User: What surface does this nanobody cover on its target, the bacterial damage-inducible protein DinB?

Target: MLDNQRFLLLAEYNQWMNSNIYQVCSNLSEYELKLDRKAFFSSIFLTLNHIMYGDLAFLSRFTGDPEEVPELGEELAPTFSTLKSRREMLDLRIIDWTKSLQSDWLAVTQTYQSKVDGKFRTVPRWVLVTHMFNHQTHHRGQVTTMLAQLGMDFGSTDIPFMPQFLVG

Starting nanobody: EVQLVESGGGLVQAGGSLRLSCAASGFPVSLFLVTWYRQAPGKEREWVAAIFGKRLTVYADSVKGRFTISRDNSKNTVYLQMNSLKPEDTAVYYCNVKIDDLFLGELSYWGQGTQVTVSS

Predicted complex (target, then binder):
Amino acid sequence: MLDNQRFLLLAEYNQWMNSNIYQVCSNLSEYELKLDRKAFFSSIFLTLNHIMYGDLAFLSRFTGDPEEVPELGEELAPTFSTLKSRREMLDLRIIDWTKSLQSDWLAVTQTYQSKVDGKFRTVPRWVLVTHMFNHQTHHRGQVTTMLAQLGMDFGSTDIPFMPQFLVG
Amino acid sequence: EVQLVESGGGLVQAGGSLRLSCAASGFPVSLFLVTWYRQAPGKEREWVAAIFGKRLTVYADSVKGRFTISRDNSKNTVYLQMNSLKPEDTAVYYCNVKIDDLFLGELSYWGQGTQVTVSS
């Protein structure tokens, strides 16, 4: 099914972009990473932690009890070095997970209760998987905005620029 | 309804301590980024400290080592313990929550603020 190939592509794009962005961020001090830059999550560091939190929350819902949001303390990283290491391992986990996705599983609707408003939503799993990658890309856009304002070059964000599509 | 109510401000001499409280309703503080900001007269609002998840705390350099952010989940309240206060800490202190439940978008809520005045 093309849907499995598309999600695998998005997982590989996610890994490629994270690798590029985190490499650029490694040139910033802890002070610069944690400095409030008036972004929605304030800083580069807090935005990157939120992206990782989101991935863990989605994966918990897909592979465990969909009504449970995982405990954040053990998965959040207090330093950039730890955050980078955990991001790398999580990206590998997401890629492996997307290889296991089945069309029948993706077509099933899943009910979720918001912890904010208490209301129930029912959506197909393929919509939720789509949103996991959309959420990553949205918040990475906030990070690349902050990096661009610092004059830092993170390369292309275009999917066709991924190394696997280079000829020669 | 999401609401944040700050308290614990007041007048204190330099070197003194205060504990600010941010009581939350309509959402659990343990799940979202809660941030203290401050604004001195005629100045832009300044980020002070944030707590996210169980143990992730981040501080502005100007307050590191003097201020501690924490939370009490049973009271749904976030605290800012302020020690070794300086006159330059004088400001209205606001708490803020960023709510992103991954399906409803990104929402930001502010409290009304509490005044802290540090006399020299």

Expert: It covers a cluster of DinB histidines on helices, His50, His135 and His139, along with nearby nonpolar patches and the loops around Phe40 and Val116. Numbering runs sequentially along each chain, not by an antibody scheme. All structures and effects here are a model's predictions, plausible but unconfirmed by experiment.

User: With the starting nanobody as the reference, what about alanine in place of Phe52 and aspartate in place of Leu56?

Expert: In CDR2, Phe52 rests against the target's Asn49, His50, Tyr53, Leu72 and Leu76, and Leu56 against Phe45, Asn49 and Leu76. The modelled interaction gets much weaker. No reliable pose emerges, perhaps because the edits strip away nonpolar surface and add a charge.

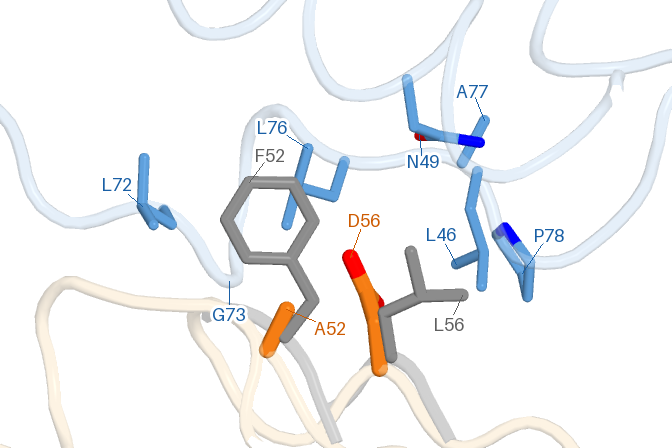
Alanine in place of Phe52 and aspartate in place of Leu56, overlaid on the reference pose near target Asn49 and Leu76, with old side chains gray, new ones orange and target residues blue. Each close-up shows one of several predicted models, with close polar atoms joined by dashes; only those that persist from model to model count as bonds in the text.

User: And asparagine in place of Asp101, with aspartate in place of Leu107?

Expert: In CDR3, Asp101 hydrogen-bonds to target Tyr112 and Ser114 and touches Val116, while Leu107 grazes Phe40. This pair is predicted to be strongly deleterious. The binder has no dependable placement. Asparagine may accept those bonds less well, but either edit could be responsible.

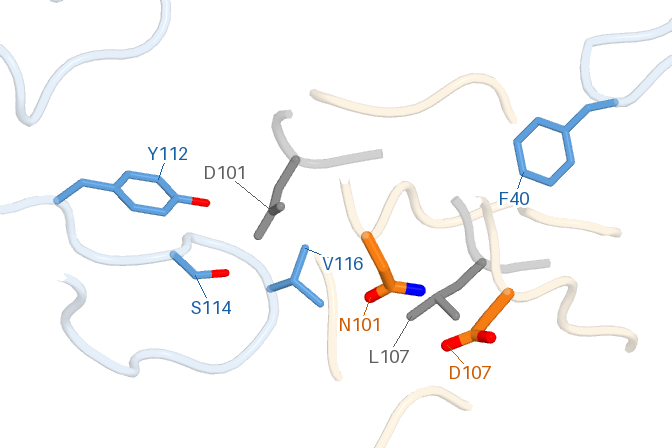
Asparagine in place of Asp101 and aspartate in place of Leu107, overlaid on the reference pose near target Phe40, Tyr112 and Ser114.

User: What does isoleucine in place of Glu106 do?

Expert: This CDR3 glutamate lies against target Phe40 and hydrogen-bonds to His138 and His139. The edit is predicted to destabilize the complex greatly. The pose becomes uncertain, plausibly because a hydrocarbon side chain cannot hydrogen-bond to histidines.

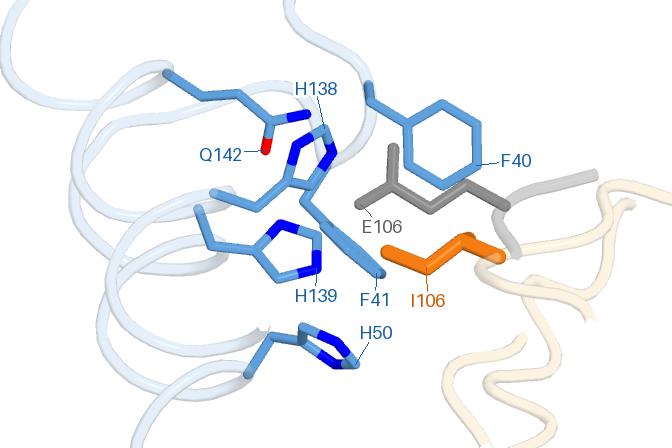
Isoleucine in place of Glu106, near target Phe40, His138 and His139.

User: How about threonine in place of Asp101?

Expert: This removes the carboxylate bonded to target Tyr112 and Ser114. The mutant comes out far behind in the prediction, with no trustworthy pose. Threonine is neutral and branched, so aspartate's charge or shape probably matters.

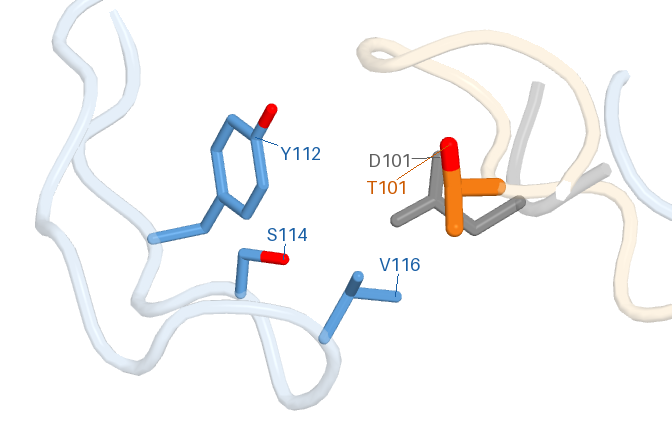
Threonine in place of Asp101, near target Tyr112, Ser114 and Val116.

User: Isoleucine in place of Leu33, plus serine in place of Phe52?

Expert: Leu33, in CDR1, sits on target Phe41 and Leu46, and Phe52 covers the patch around His50. The mutant is expected to be a much weaker binder. It cannot be placed with confidence. Losing the ring is a plausible cause, though isoleucine's branching may contribute.

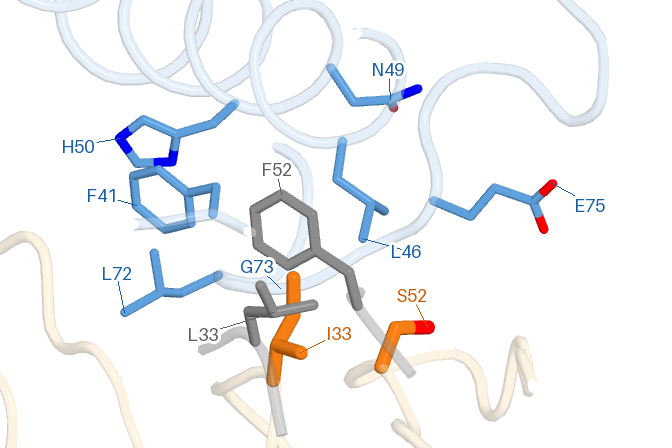
Isoleucine in place of Leu33 and serine in place of Phe52, near target Phe41, Leu46 and His50.

User: What about asparagine in place of Leu31?

Expert: Leu31, in CDR1, leans on target Lys115. The modelled interaction gets much stronger, and this mutant becomes the reference. Asn31 only brushes target Tyr53 and Lys115. Elsewhere, binder Leu104 gains contact with target Val116 and binder Ser108 with Phe40, while losses include Asp101's bond to target Tyr112. A polar residue may suit this rim, but the contacts don't explain so large a gain.

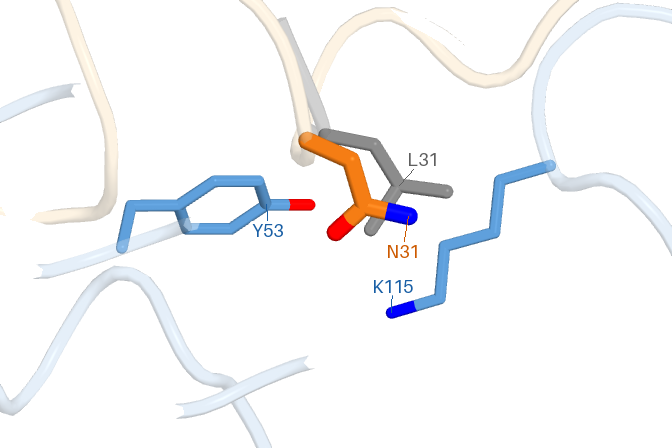
Asparagine in place of Leu31, near target Tyr53 and Lys115.

User: And tyrosine in place of Phe32?

Expert: This CDR1 phenylalanine just reaches target Lys115. The edit is predicted to be deleterious. Tyr32 finds no lasting contact, and CDR3 loses some of its own, including Asp100's hydrogen bond to target His139. The hydroxyl may act indirectly by nudging that loop.

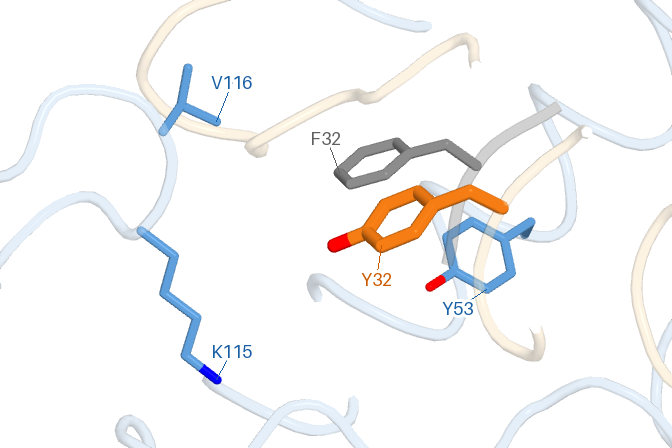
Tyrosine in place of Phe32, near target Tyr53, Lys115 and Val116.

User: Phenylalanine in place of Leu33, together with valine in place of Lys54?

Expert: Leu33 meets target Phe41 and Leu46, while Lys54, in CDR2, only skims Gly73 and Glu74 in this reference. The pair falls far behind in the prediction. Phe33 keeps both partners and Val54 touches target Glu74, but binder Phe52 loses His50 and Glu106 loses His138. Crowding by the ring or loss of a positive charge could each matter.

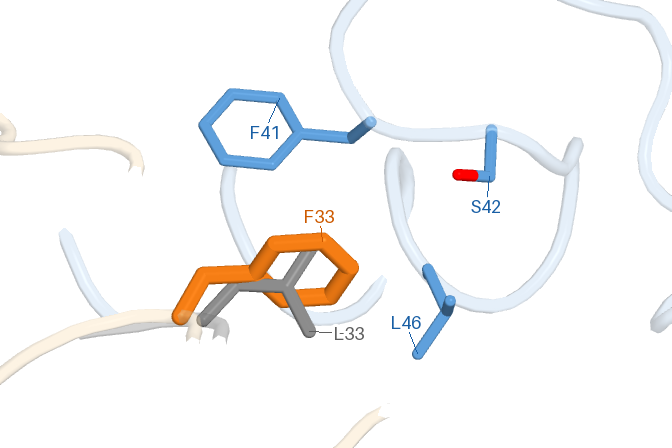
Phenylalanine in place of Leu33, near target Phe41, Ser42 and Leu46.

User: What about tyrosine in place of both Phe52 and Leu107?

Expert: Phe52 contacts target Asn49, His50, Tyr53 and Leu76, and Leu107 lightly touches Phe40 and Val116. Together the edits are predicted to stabilize the complex, so both join Asn31 in the reference. Tyr52 hydrogen-bonds to target His50 while staying against Leu76, and Tyr107 settles on Val116. Binder Asp101 gains a bond to the target's Lys115 backbone, although CDR3 loses two bonds to histidines. Either tyrosine may account for the gain.

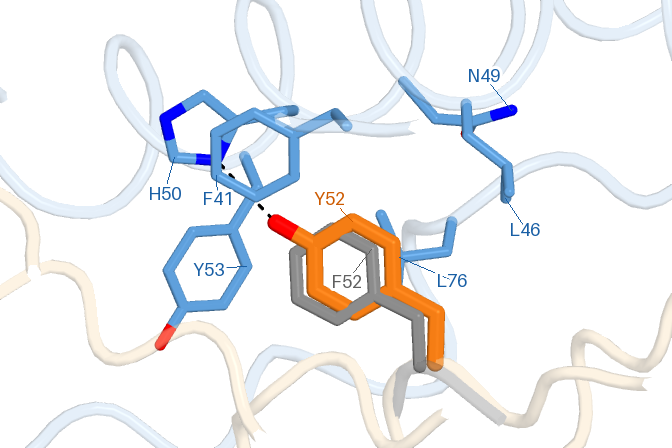
Tyrosine in place of Phe52, near target His50, Tyr53 and Leu76.

User: Arginine in place of Asn31, with histidine in place of Glu106?

Expert: Asn31 grazes target Tyr53 and the loop from Val69 to Leu72, while Glu106 now hydrogen-bonds to His50, His135 and His139. The modelled interaction gets weaker. Arg31 hardly reaches Tyr53, and His106 lies against target Phe40 and Phe41 but bonds only to His139. The thinner bond network is a likely cause, though the edits aren't separated.

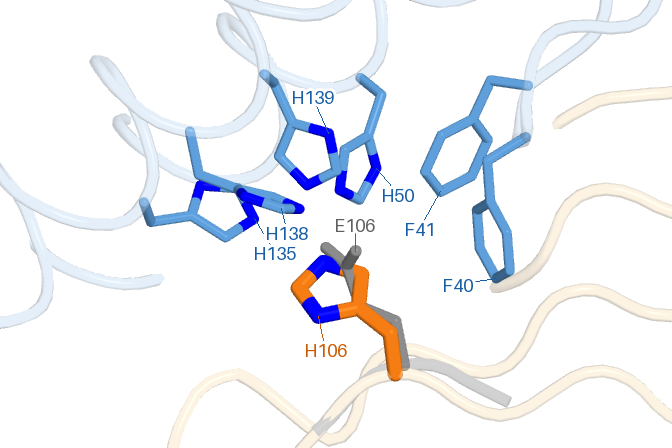
Histidine in place of Glu106, near target His50, His135 and His139.

User: And phenylalanine in place of Tyr52, with tyrosine in place of Glu106?

Expert: Both old residues hydrogen-bond to target His50, and Glu106 also to His135 and His139. A much weaker binder is expected, and no convincing pose appears. Since earlier references accommodate Phe52, suspicion falls mainly on trading the carboxylate for a bulky ring.

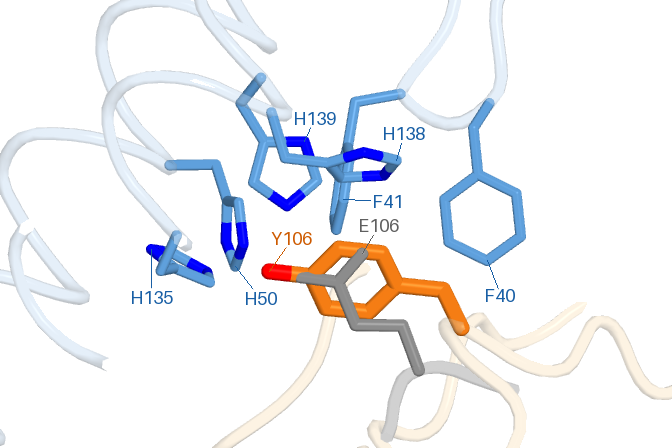
Tyrosine in place of Glu106, overlaid on the reference pose near target His50, His135 and His139.

User: What does isoleucine in place of Ser108 do?

Expert: Ser108, in CDR3, rests on target Phe40. The mutant comes out behind in the prediction. Ile108 keeps that contact, but binder Leu33, Lys98 and Asp101 lose their packing against target Leu46, Phe41 and Ser114, respectively. The added bulk may disturb how the binder sits.

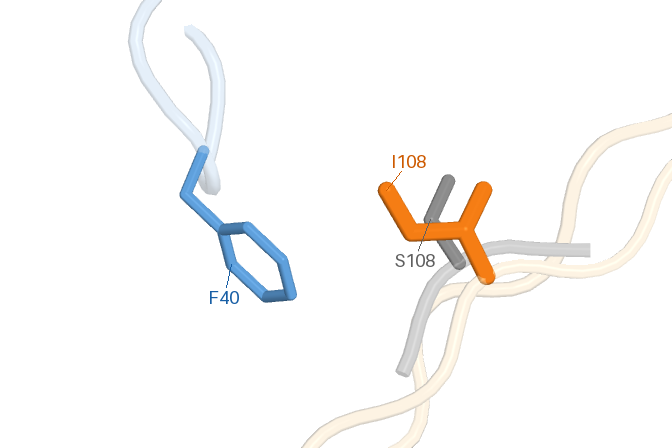
Isoleucine in place of Ser108, beside target Phe40.

User: How about histidine in place of Tyr52?

Expert: Tyr52 bonds to target His50 and touches Leu76. This edit is predicted to destabilize the complex. His52 retains only Leu76, probably being too short to reach His50. The binder's Asn31 gains a backbone hydrogen bond with target Tyr53, but its Glu44 loses a salt bridge to Lys38.

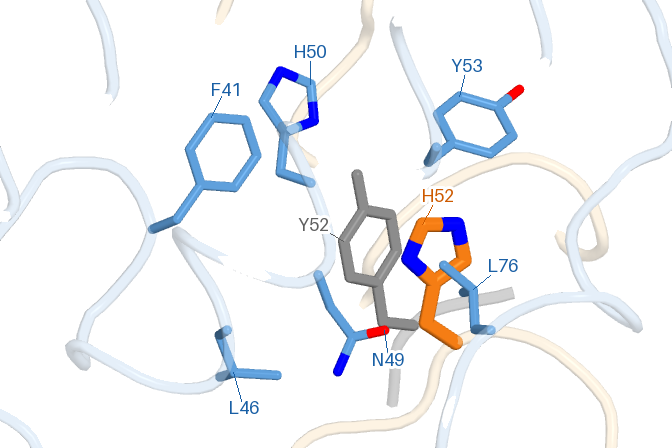
Histidine in place of Tyr52, near target His50 and Leu76.

User: Serine in place of Tyr52, plus valine in place of Ile99?

Expert: Tyr52 spans target His50 and Leu76, and Ile99, in CDR3, touches Val116. The combination is predicted to be highly deleterious. Val99 keeps its partner, but the binder shifts: Ser52 bonds to target Glu71, and binder Leu33 leaves Phe41 and Leu46 for Leu72. This suggests that the ring helps anchor the pose, though valine may play a part.

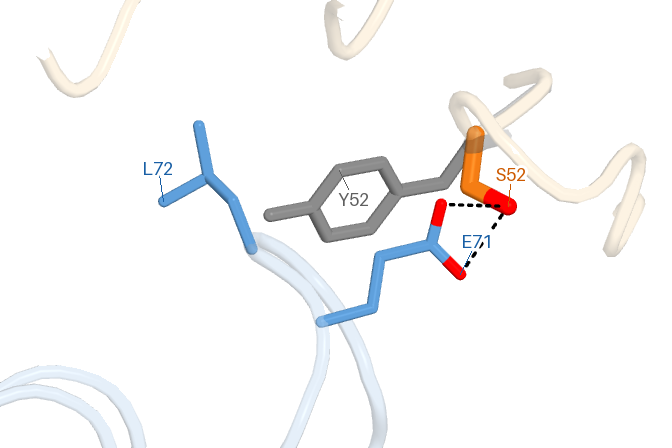
Serine in place of Tyr52, near target Glu71 and Leu72, with the reference overlaid on the mutant's pose.

User: What about serine in place of Gly26 and isoleucine in place of Phe103?

Expert: Gly26, in CDR1, scarcely meets target Lys115, whereas Phe103, in CDR3, nestles among Phe58, Arg61, Tyr112 and Leu128. The modelled interaction weakens sharply. Ser26 has no stable contact, and Ile103 keeps only Tyr112. An underfilled pocket seems likely, though losing glycine's flexibility could also cost.

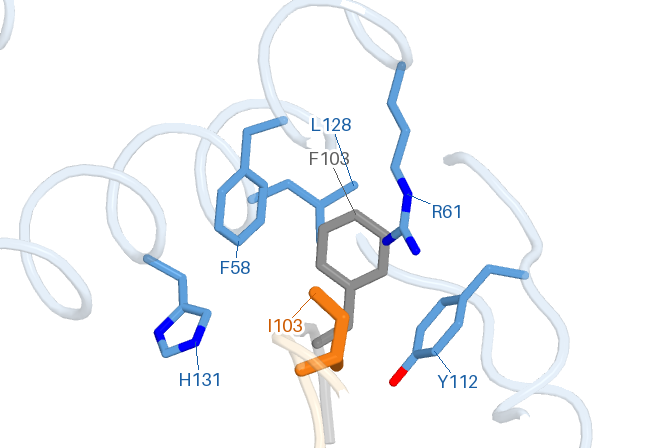
Isoleucine in place of Phe103, near target Phe58, Arg61, Tyr112 and Leu128.

User: Lysine in place of Arg55, with valine in place of Lys98?

Expert: Arg55, in CDR2, brushes target Glu74, and Lys98, in CDR3, lies along Phe40 and Phe41. The mutant is expected to bind far more weakly. Lys55 forms a salt bridge with Glu74 and Val98 keeps both phenylalanines, but binder Leu33 loses target Leu46 and framework Trp47 loses its bond to Ser42. These changes only partly explain the drop.

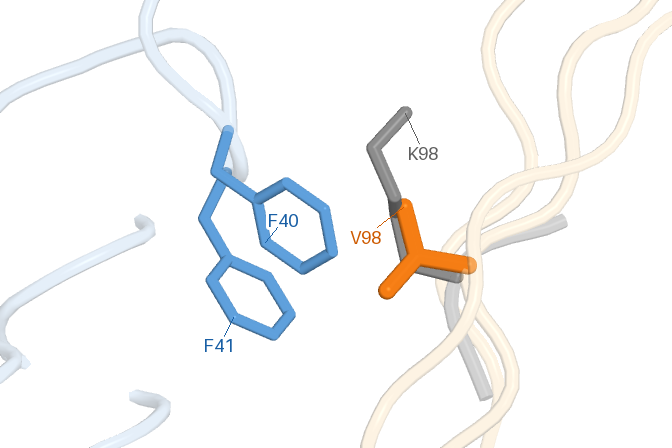
Valine in place of Lys98, beside target Phe40 and Phe41.

User: And phenylalanine in place of Leu33 on its own?

Expert: Leu33 fits against target Phe41 and Leu46. The edit is predicted to destabilize the complex severely. Phe33 touches both, and binder Asn31 gains target Glu71, but Trp47's bond to target Ser42 disappears. The ring is probably too large here, which also fits its earlier pairing with Val54.

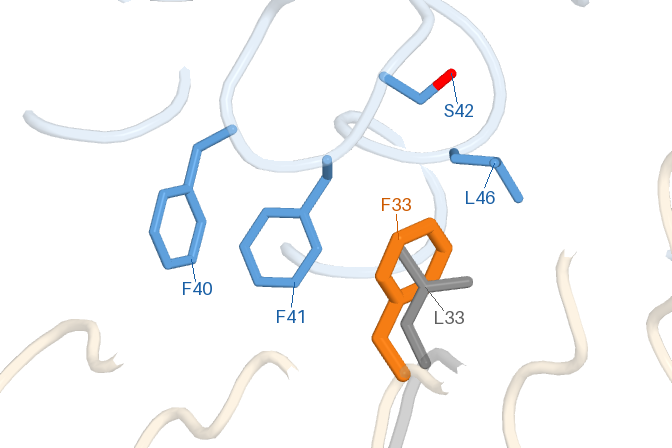
Phenylalanine in place of Leu33, near target Phe41, Ser42 and Leu46.

User: Which design is best overall?

Expert: The one with asparagine in place of Leu31 and tyrosine in place of both Phe52 and Leu107. It comes out far ahead of the start in the prediction, with a confidently modelled interface.

Its sequence: EVQLVESGGGLVQAGGSLRLSCAASGFPVSNFLVTWYRQAPGKEREWVAAIYGKRLTVYADSVKGRFTISRDNSKNTVYLQMNSLKPEDTAVYYCNVKIDDLFLGEYSYWGQGTQVTVSS

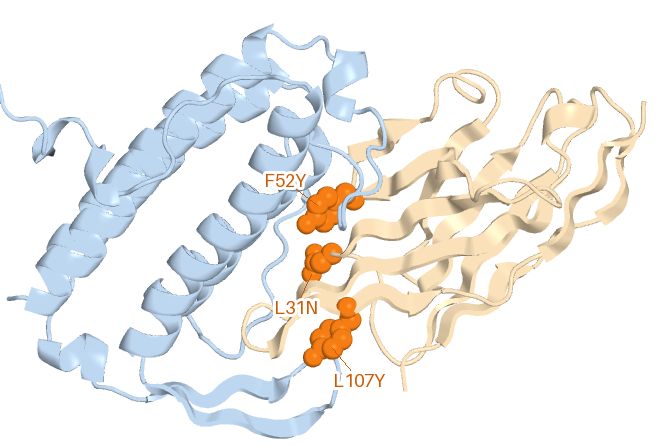
The whole final complex, with the target pale blue, the binder pale orange and the side chains that differ from the start as orange spheres.

User: So what does this target want from a binder?

Expert: The predictions favor carboxylates in CDR3: Glu106, alongside the unvaried Asp100, facing the target's histidines, and Asp101 facing its Ser114 and Lys115 backbone. They favor large aromatics at binder positions 52 and 103, with tyrosine reaching target His50 and phenylalanine filling the pocket by Phe58. Leucine at binder position 33 suits target Phe41 and Leu46, and asparagine suits the binder's rim position 31. Tyr107 is supported only in combination with Tyr52.

They disfavor removing the carboxylate at binder position 101 or 106, shrinking residue 52, and adding bulk at 32, 33 or 108. Smaller branched residues at 98 and 103 also look risky, though that evidence comes from paired edits.